Fitting a minibinder to a phage P1-related protein

The target, a phage P1-related protein from Candidatus Moranbacteria, poses a mixed chemical problem. Its binding site combines aromatic and aliphatic side chains with loops and charged groups, more of them acidic than basic. A binder has to cover the greasy surfaces while leaving polar groups with either water or a new partner. The candidate here is a helical minibinder of 76 residues.

The target sequence, which may be one domain of the protein: MLKMPKLILLEDHDGNWEIYFEKVFGIFKKDFMAGNLKCNGINVIYIHNPEYKGKPFSFWHLISEGKIEDQRLPEIRRCERIGWPKAIIENSNDNSVKAWVVKRHNRKGKNQNRLCLCFGEWEYLVVLTVRKNLYVLCTAYPITFERRKYQLRKEYEEFRKKQTPPREAVSDAPSTAW

The starting binder: MKKYNFSESEYKSLDKLVEDLKKYKDDPEEFELTANFAKMLLREILRLHGLDPNPFPIDMSGEEMAEALLEVVKNR

The two are predicted to dock like this:
Amino acid sequence: MLKMPKLILLEDHDGNWEIYFEKVFGIFKKDFMAGNLKCNGINVIYIHNPEYKGKPFSFWHLISEGKIEDQRLPEIRRCERIGWPKAIIENSNDNSVKAWVVKRHNRKGKNQNRLCLCFGEWEYLVVLTVRKNLYVLCTAYPITFERRKYQLRKEYEEFRKKQTPPREAVSDAPSTAW
Amino acid sequence: MKKYNFSESEYKSLDKLVEDLKKYKDDPEEFELTANFAKMLLREILRLHGLDPNPFPIDMSGEEMAEALLEVVKNR
């Protein structure tokens, strides 16, 4: 069974929140900014701009929650699991990771495919935007609301009904990848 | 006035945030970032102790958070 990295706990970092926060960023830096992360052989990149306090947009988005971008607040469960997105991405073919593709409309009205990777029994979600030759980290978070788990399960089941089982799936969607 | 029984490490973290909020009072971007971390941290410490985090609601202003946090650490 796939084993997630140990949680980065506040109580394990004697000192102040500043030391803890820099540890969390250090993991993001190693996992996403080194330029060697792949999902099934396809490069995964992050979004750098806008940068704030020397840290890229994707990092701030990953550790925060909220619908309105300038009202997002850091959230401890996301910080604790900062190492989980890489582990899930690199092991997306493991039996404990559900993978499916969903179409989304961007603000320009154009379709974009999102690759969803969900660890465990609806425990943690990673979302990658599908581009021609790469994936872009969109978001990742622990799934804490039952309503959200239900929505994702329905989405996954609809995907499976339209496709053969994922490892056998053949899709005519132009940018879909497994 | 409520006294909390947080650990020494937890109070050390809160003390640092009080210090930083004072340090950054004239730097709005740094002040708001620090206040947002203070909200997250105090609410999480309360949850870890089985306490209601809502005396410190998410929509508290940075200035309100700075005052509230100071009272928390002073009354330990």

All structures and binding effects described here are computed, not measured.

In the starting model, the binder's second helix supplies most of the interface. Its L33, F37, M40 and L41 lie against a largely hydrophobic surface that includes target W17, Y52, W60, P74 and I76, with salt bridges on either side. The first helix runs past target G15, W17 and E18. Each mutant is made from the working design, meaning the best so far, and is compared with it. A mutation is carried forward only if it improves the prediction.

1. The first entry is the E30T mutant. Predicted verdict: an impaired binder. In the working design, E30 on the second helix forms a salt bridge with target K53. Threonine is shorter and uncharged, and the mutant cannot be placed on the target with confidence. Loss of the charge pair is a plausible cause, and E30 stays.

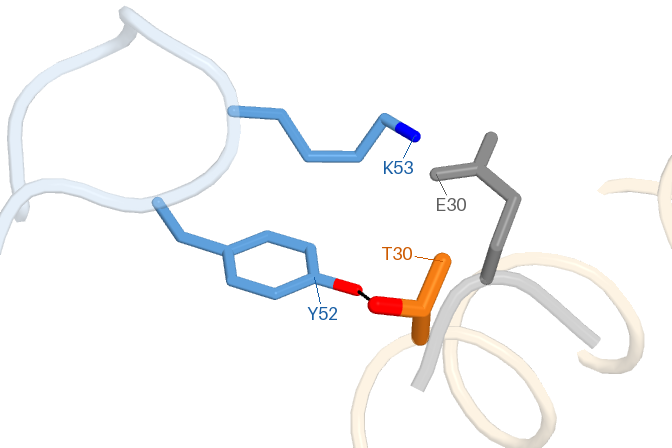
Binder mutation E30T beside target Y52 and K53, with the old side chain gray, the new one orange and target residues blue. The close-ups each come from a single predicted structure, whose polar contacts are dashed; the description keeps to bonds found in a majority of the models.

2. The binder with L33P is predicted to underperform the working design. L33, in the second helix, rests against the rings of target Y52 and W60, whereas the mutant has no reliable bound position. Proline lacks the backbone NH needed for helical hydrogen bonding, so it may distort the helix as well as remove leucine's packing. The mutation is dropped.

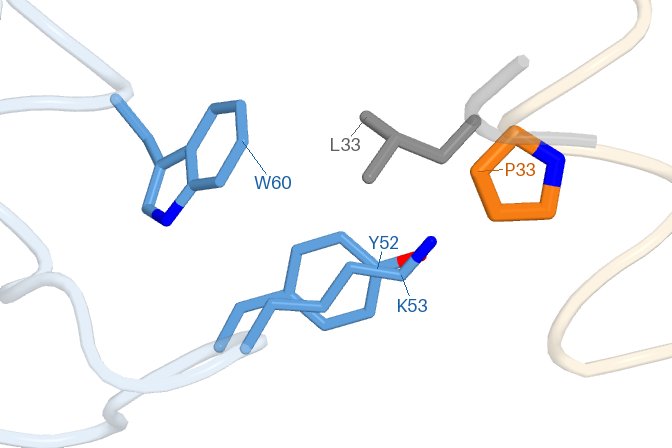
Binder mutation L33P with target Y52, K53 and W60.

3. It seems from the prediction that L33F, placed in the working design, is unfavorable to binding. Phenylalanine could in principle meet the same target Y52 and W60, yet no convincing complex emerges. Together with the proline result, this suggests that the position depends on leucine's size and shape, beyond simple hydrophobicity. L33 is retained.

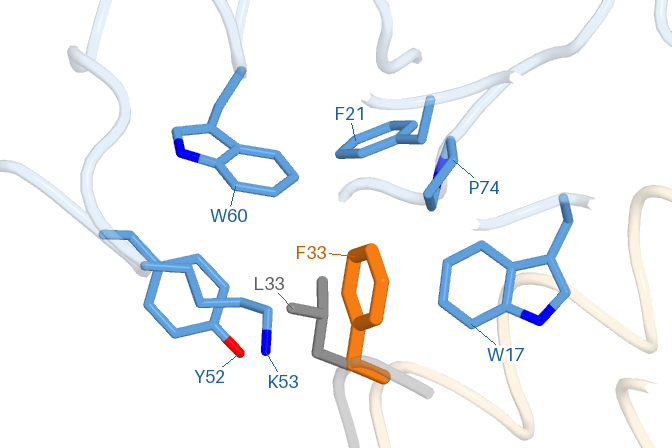
Binder mutation L33F among target W17, F21, Y52, K53, W60 and P74.

4. For E44D, the computed verdict is a greatly impaired binder. E44, on the second helix, lies against target I76 and pairs with R77, although the target's acidic E80 is also close. Aspartate keeps the charge but loses a methylene, and the mutant's placement is uncertain. The extra length probably lets glutamate both pack and reach its partner, and E44 remains.

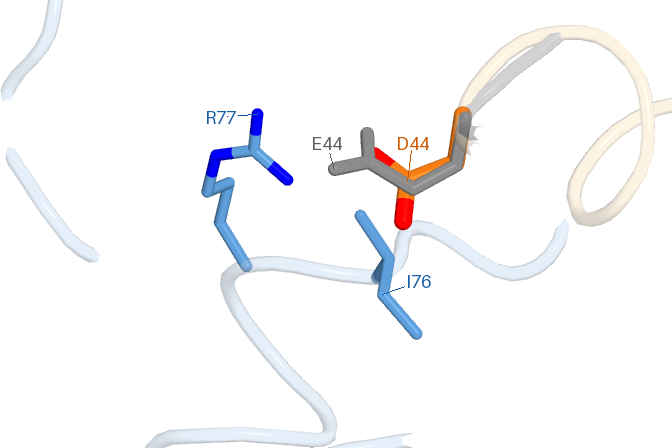
Binder mutation E44D near target I76 and R77, with the mutant superposed on the earlier design's pose.

5. The binder with E29D is expected to fall far short of the working design. Near the start of the second helix, E29 leans on target Y52 and hydrogen-bonds to it through its own backbone. The mutant yields no dependable arrangement to inspect. Aspartate's shorter reach and lower helix propensity could each disturb this contact, and it is not adopted.

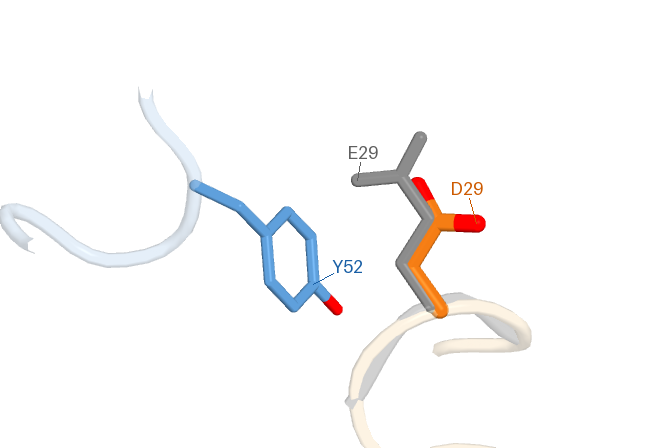
Binder mutation E29D beside target Y52, with the mutant overlaid on the earlier design's pose.

6. K16I appears strongly unfavorable to predicted binding. K16, on the first helix, only grazes target E18, and with isoleucine the binder's position becomes unclear. So light a contact hardly explains so large a loss. Lysine may help offset the negative charge where binder D20 approaches target E18, but that is conjecture. K16 stays.

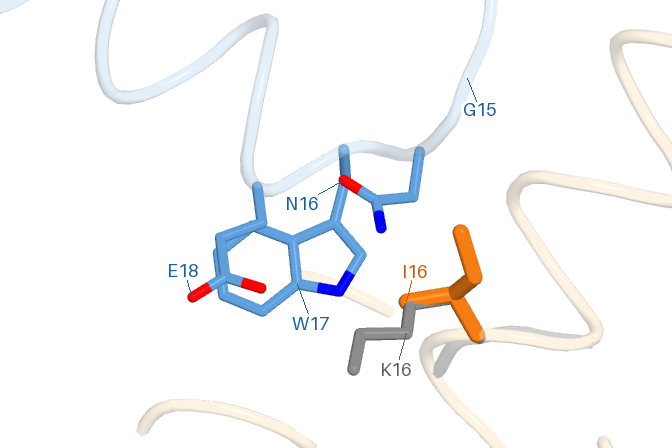
Binder mutation K16I with target G15, N16, W17 and E18, shown in the earlier design's pose.

7. The next entry is S13Q. Predicted verdict: a weaker binder. S13, on the first helix, hydrogen-bonds to the backbone of target G15. Glutamine can also form hydrogen bonds, but this mutant has no well-defined docking. A close approach to the target's main chain probably leaves little room for a longer side chain, and serine is kept.

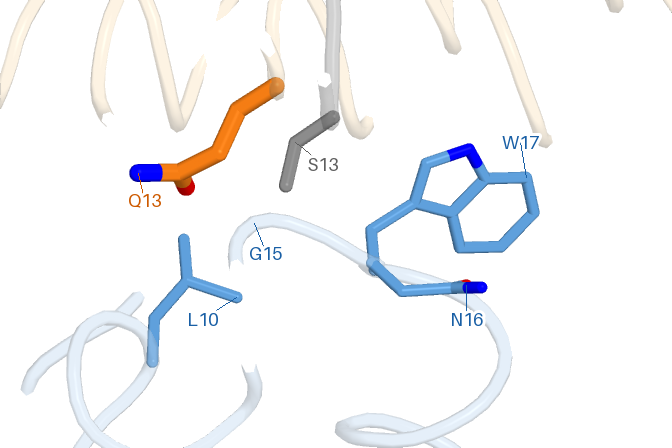
Binder mutation S13Q with target L10, G15, N16 and W17.

8. The binder with S9R underperforms the working design by a wide computed margin. S9, on the first helix, brushes the target loop at D14 and G15. Arginine might look like a natural partner for that aspartate, but no trustworthy bound structure results. Its bulk or charge may be hard to accommodate so near the loop, and it is discarded.

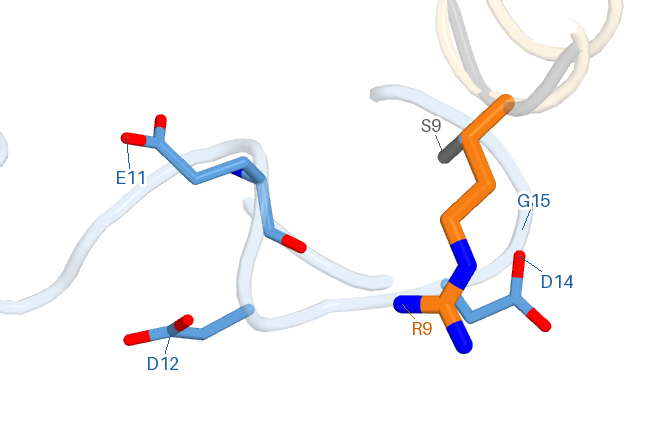
Binder mutation S9R near target E11, D12, D14 and G15, superposed on the earlier design's pose.

9. It seems that L48A is highly unfavorable to modelled binding. L48, late in the second helix, makes only glancing contact with target E11, and the alanine mutant cannot be reliably positioned. That contact does not account for the size of the effect. Leucine may also support the binder's own fold, and it remains in place.

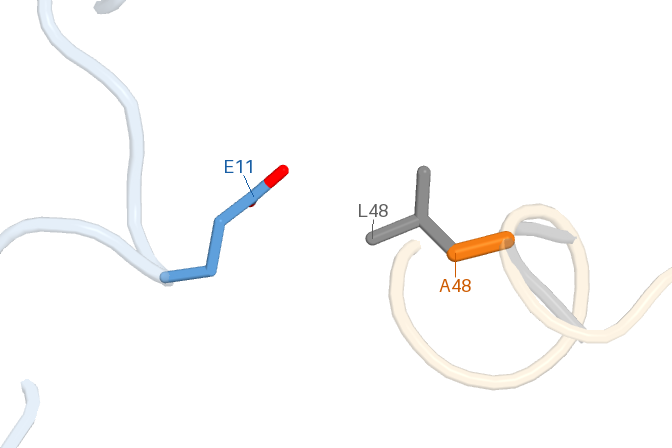
Binder mutation L48A beside target E11, overlaid on the earlier design's pose.

10. For N36Q, the predicted verdict is a much poorer binder. N36, midway along the second helix, fits against target L73 and P74. Glutamine carries the same amide one methylene farther out, and the binding geometry becomes uncertain. The fit against this loop may be too close for the extra length, and N36 stays.

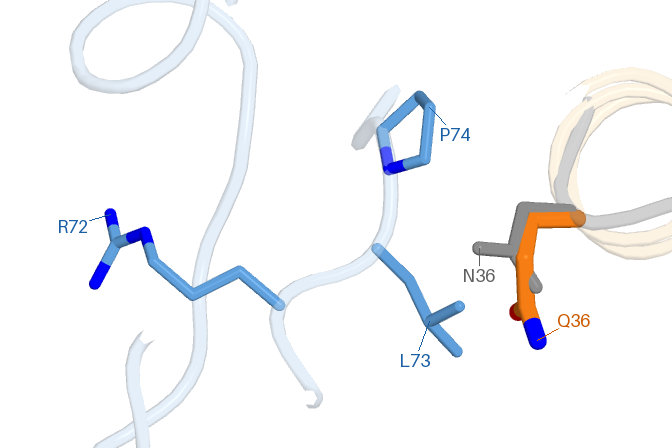
Binder mutation N36Q with target R72, L73 and P74, shown in the earlier design's pose.

11. The binder with M40D is predicted to trail far behind the working design. M40, on the second helix, stretches across target P74, E75 and I76, while the mutant finds no clear seat. Aspartate removes a flexible nonpolar surface and would bring a negative charge near target E75. Both changes are likely to be costly, and methionine is retained.

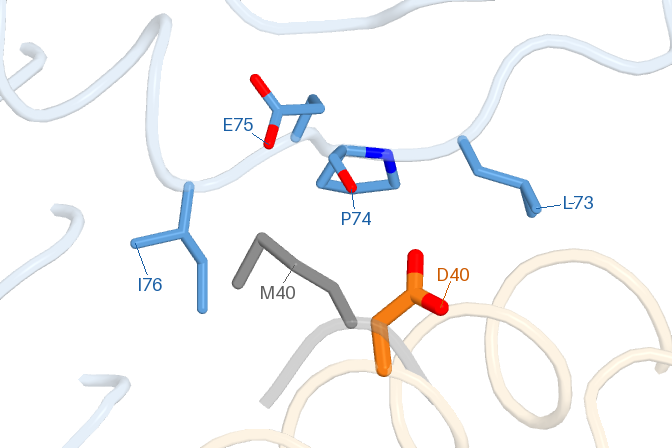
Binder mutation M40D with target L73, P74, E75 and I76.

12. S9N, placed in the working design, appears favorable to predicted binding. Like serine, asparagine lightly touches target D14 and G15, and it also reaches N16. Elsewhere, binder loop residue I58 loses its packing against target L73. A compact, neutral amide may suit the loop around target G15 where arginine does not, though such faint contacts are only a partial explanation. S9N joins the working design.

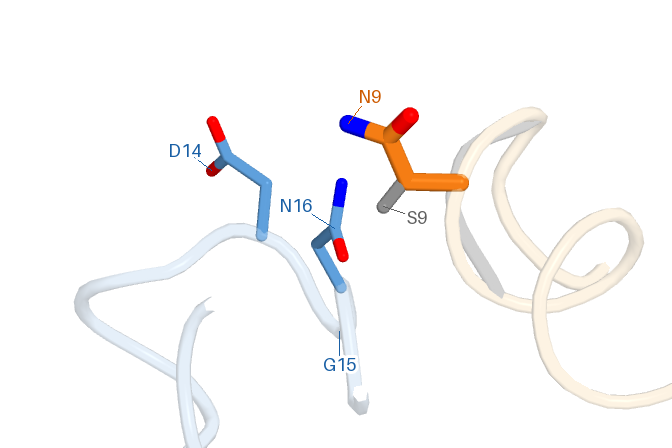
Binder mutation S9N with target D14, G15 and N16, with the earlier binder superposed on the mutant's pose.

13. The next entry is E32R. Computed verdict: an impaired binder. E32, on the second helix, has no persistent contact with the target. Arginine gains a hydrogen bond to the backbone of target D70, but binder N36 loses its packing against target P74. The new bond may come at the expense of a more useful fit nearby, and E32 stays.

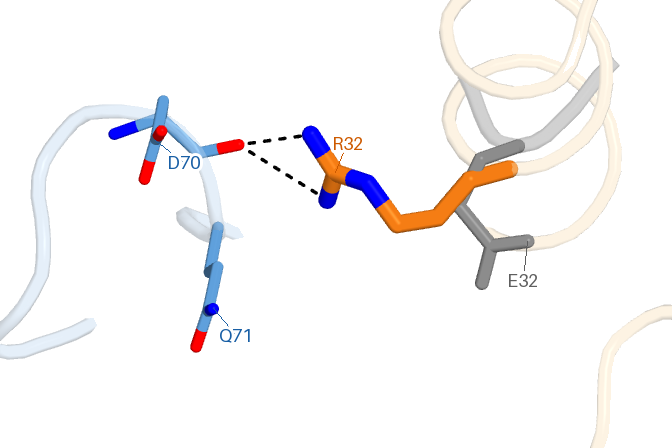
Binder mutation E32R with target D70 and Q71.

14. The binder with N9E is expected to bind far less well than the working design. N9 skims target D14, G15 and N16, whereas the glutamate mutant has no credible placement. Repulsion from target D14 is plausible. Since arginine also fares badly here, the broader inference is that long, charged side chains do not suit this spot. N9 is kept.

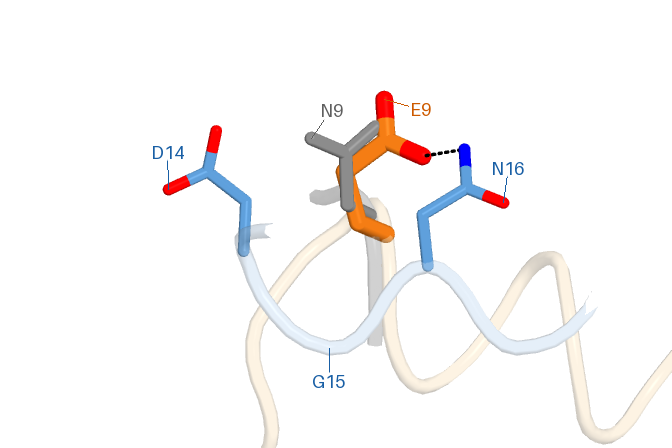
Binder mutation N9E with target D14, G15 and N16.

15. It seems from the calculation that N54D is favorable to binding. This position lies in a binder loop, and neither asparagine nor aspartate makes lasting contact with the target. The contacts therefore do not explain the gain, which might reflect loop conformation or overall charge. N54D is carried forward alongside S9N.

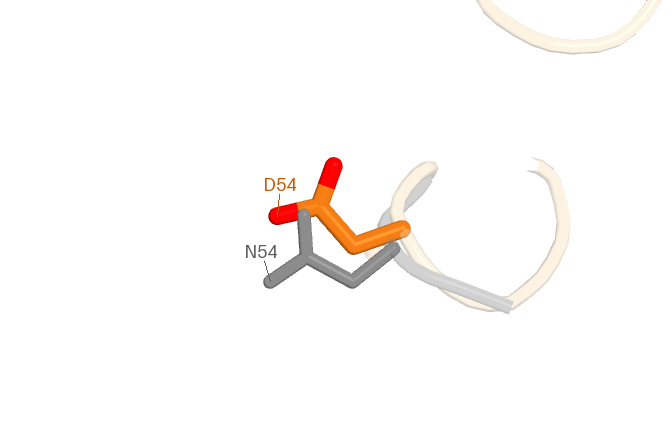
Binder mutation N54D, with no target residue near enough to draw.

16. For E29K, the predicted verdict is an improved binder. Although E29 touches target Y52 in the starting model, it no longer does so consistently in the working design. Lysine restores packing against that ring. Its long run of methylenes may supply the reach that aspartate lacks, and its charge may suit the generally acidic site. E29K enters the working design.

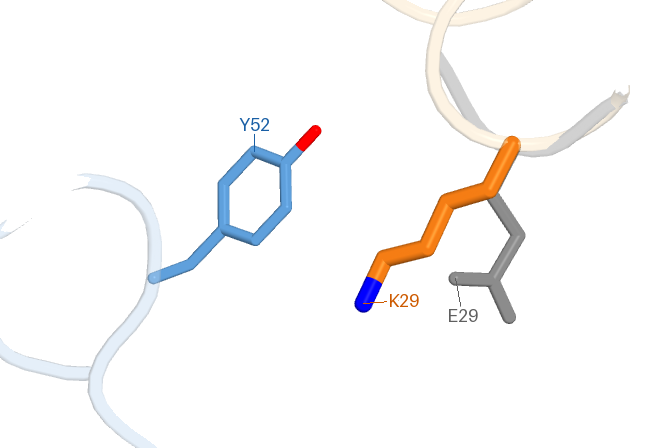
Binder mutation E29K beside target Y52.

17. The binder with K29V is predicted to underperform the working design. Both residues lie against target Y52, so the presence of that contact does not explain the difference. Valine is short, uncharged and branched near the backbone, which makes it less suited to a helix. Any of these properties could matter, and K29 stays.

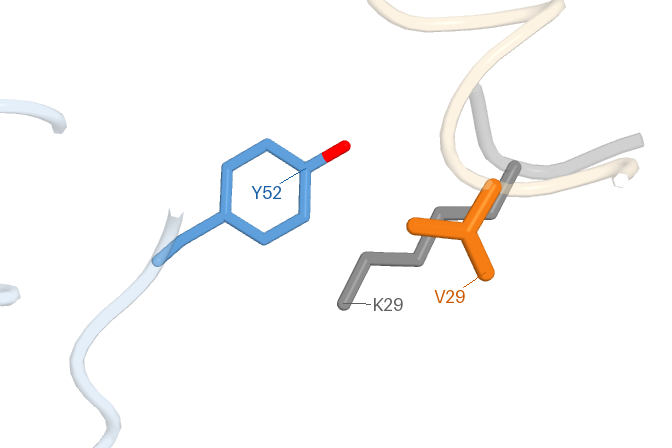
Binder mutation K29V beside target Y52.

The best design overall carries S9N, E29K and N54D. It is predicted to bind far better than the starting binder, and its interface is modelled with confidence.

Its sequence: MKKYNFSENEYKSLDKLVEDLKKYKDDPKEFELTANFAKMLLREILRLHGLDPDPFPIDMSGEEMAEALLEVVKNR

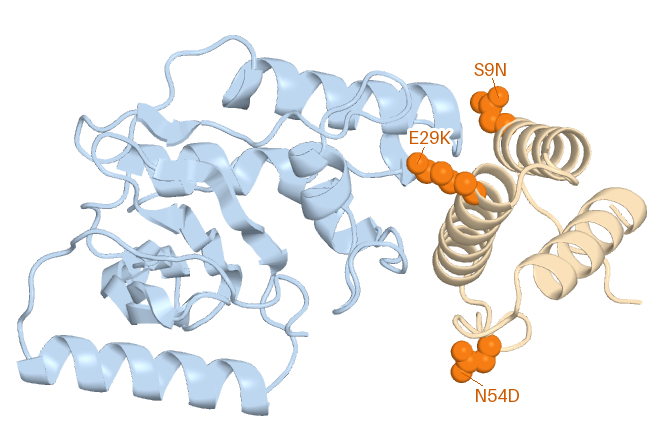
The whole final complex, with the target pale blue, the binder pale orange and side chains that differ from the start as orange spheres.

The predictions favor a binder whose second helix presents a closely fitted hydrophobic face. In the final model, binder F37 meets target W17, F21, W60, I63 and P74, while binder L41 also covers W17. Neither is mutated here, so their importance is inferred from structure alone. Around them, the favored residues are leucine at 33 against target Y52, asparagine at 36 against target L73 and P74, and methionine at 40 across target W17, P74, E75 and I76.

Toward the ends of that helix, the predictions favor glutamates at 30 and 44 to pair with target K53 and R77, lysine at 29 along target Y52, and leucine at 48 against target E11. On the first helix, they favor compact, neutral polar residues, N9 and S13, beside the target's D14 and G15. Lysine at 16 and aspartate at 54 are also preferred, for less clear reasons.

The computed results argue against proline or a larger ring at binder position 33, an acid at 40, long charged side chains at 9, and arginine at 32. They also caution against treating similar residues as interchangeable: at 29, 36 and 44, a difference of one methylene brings a large loss in predicted binding.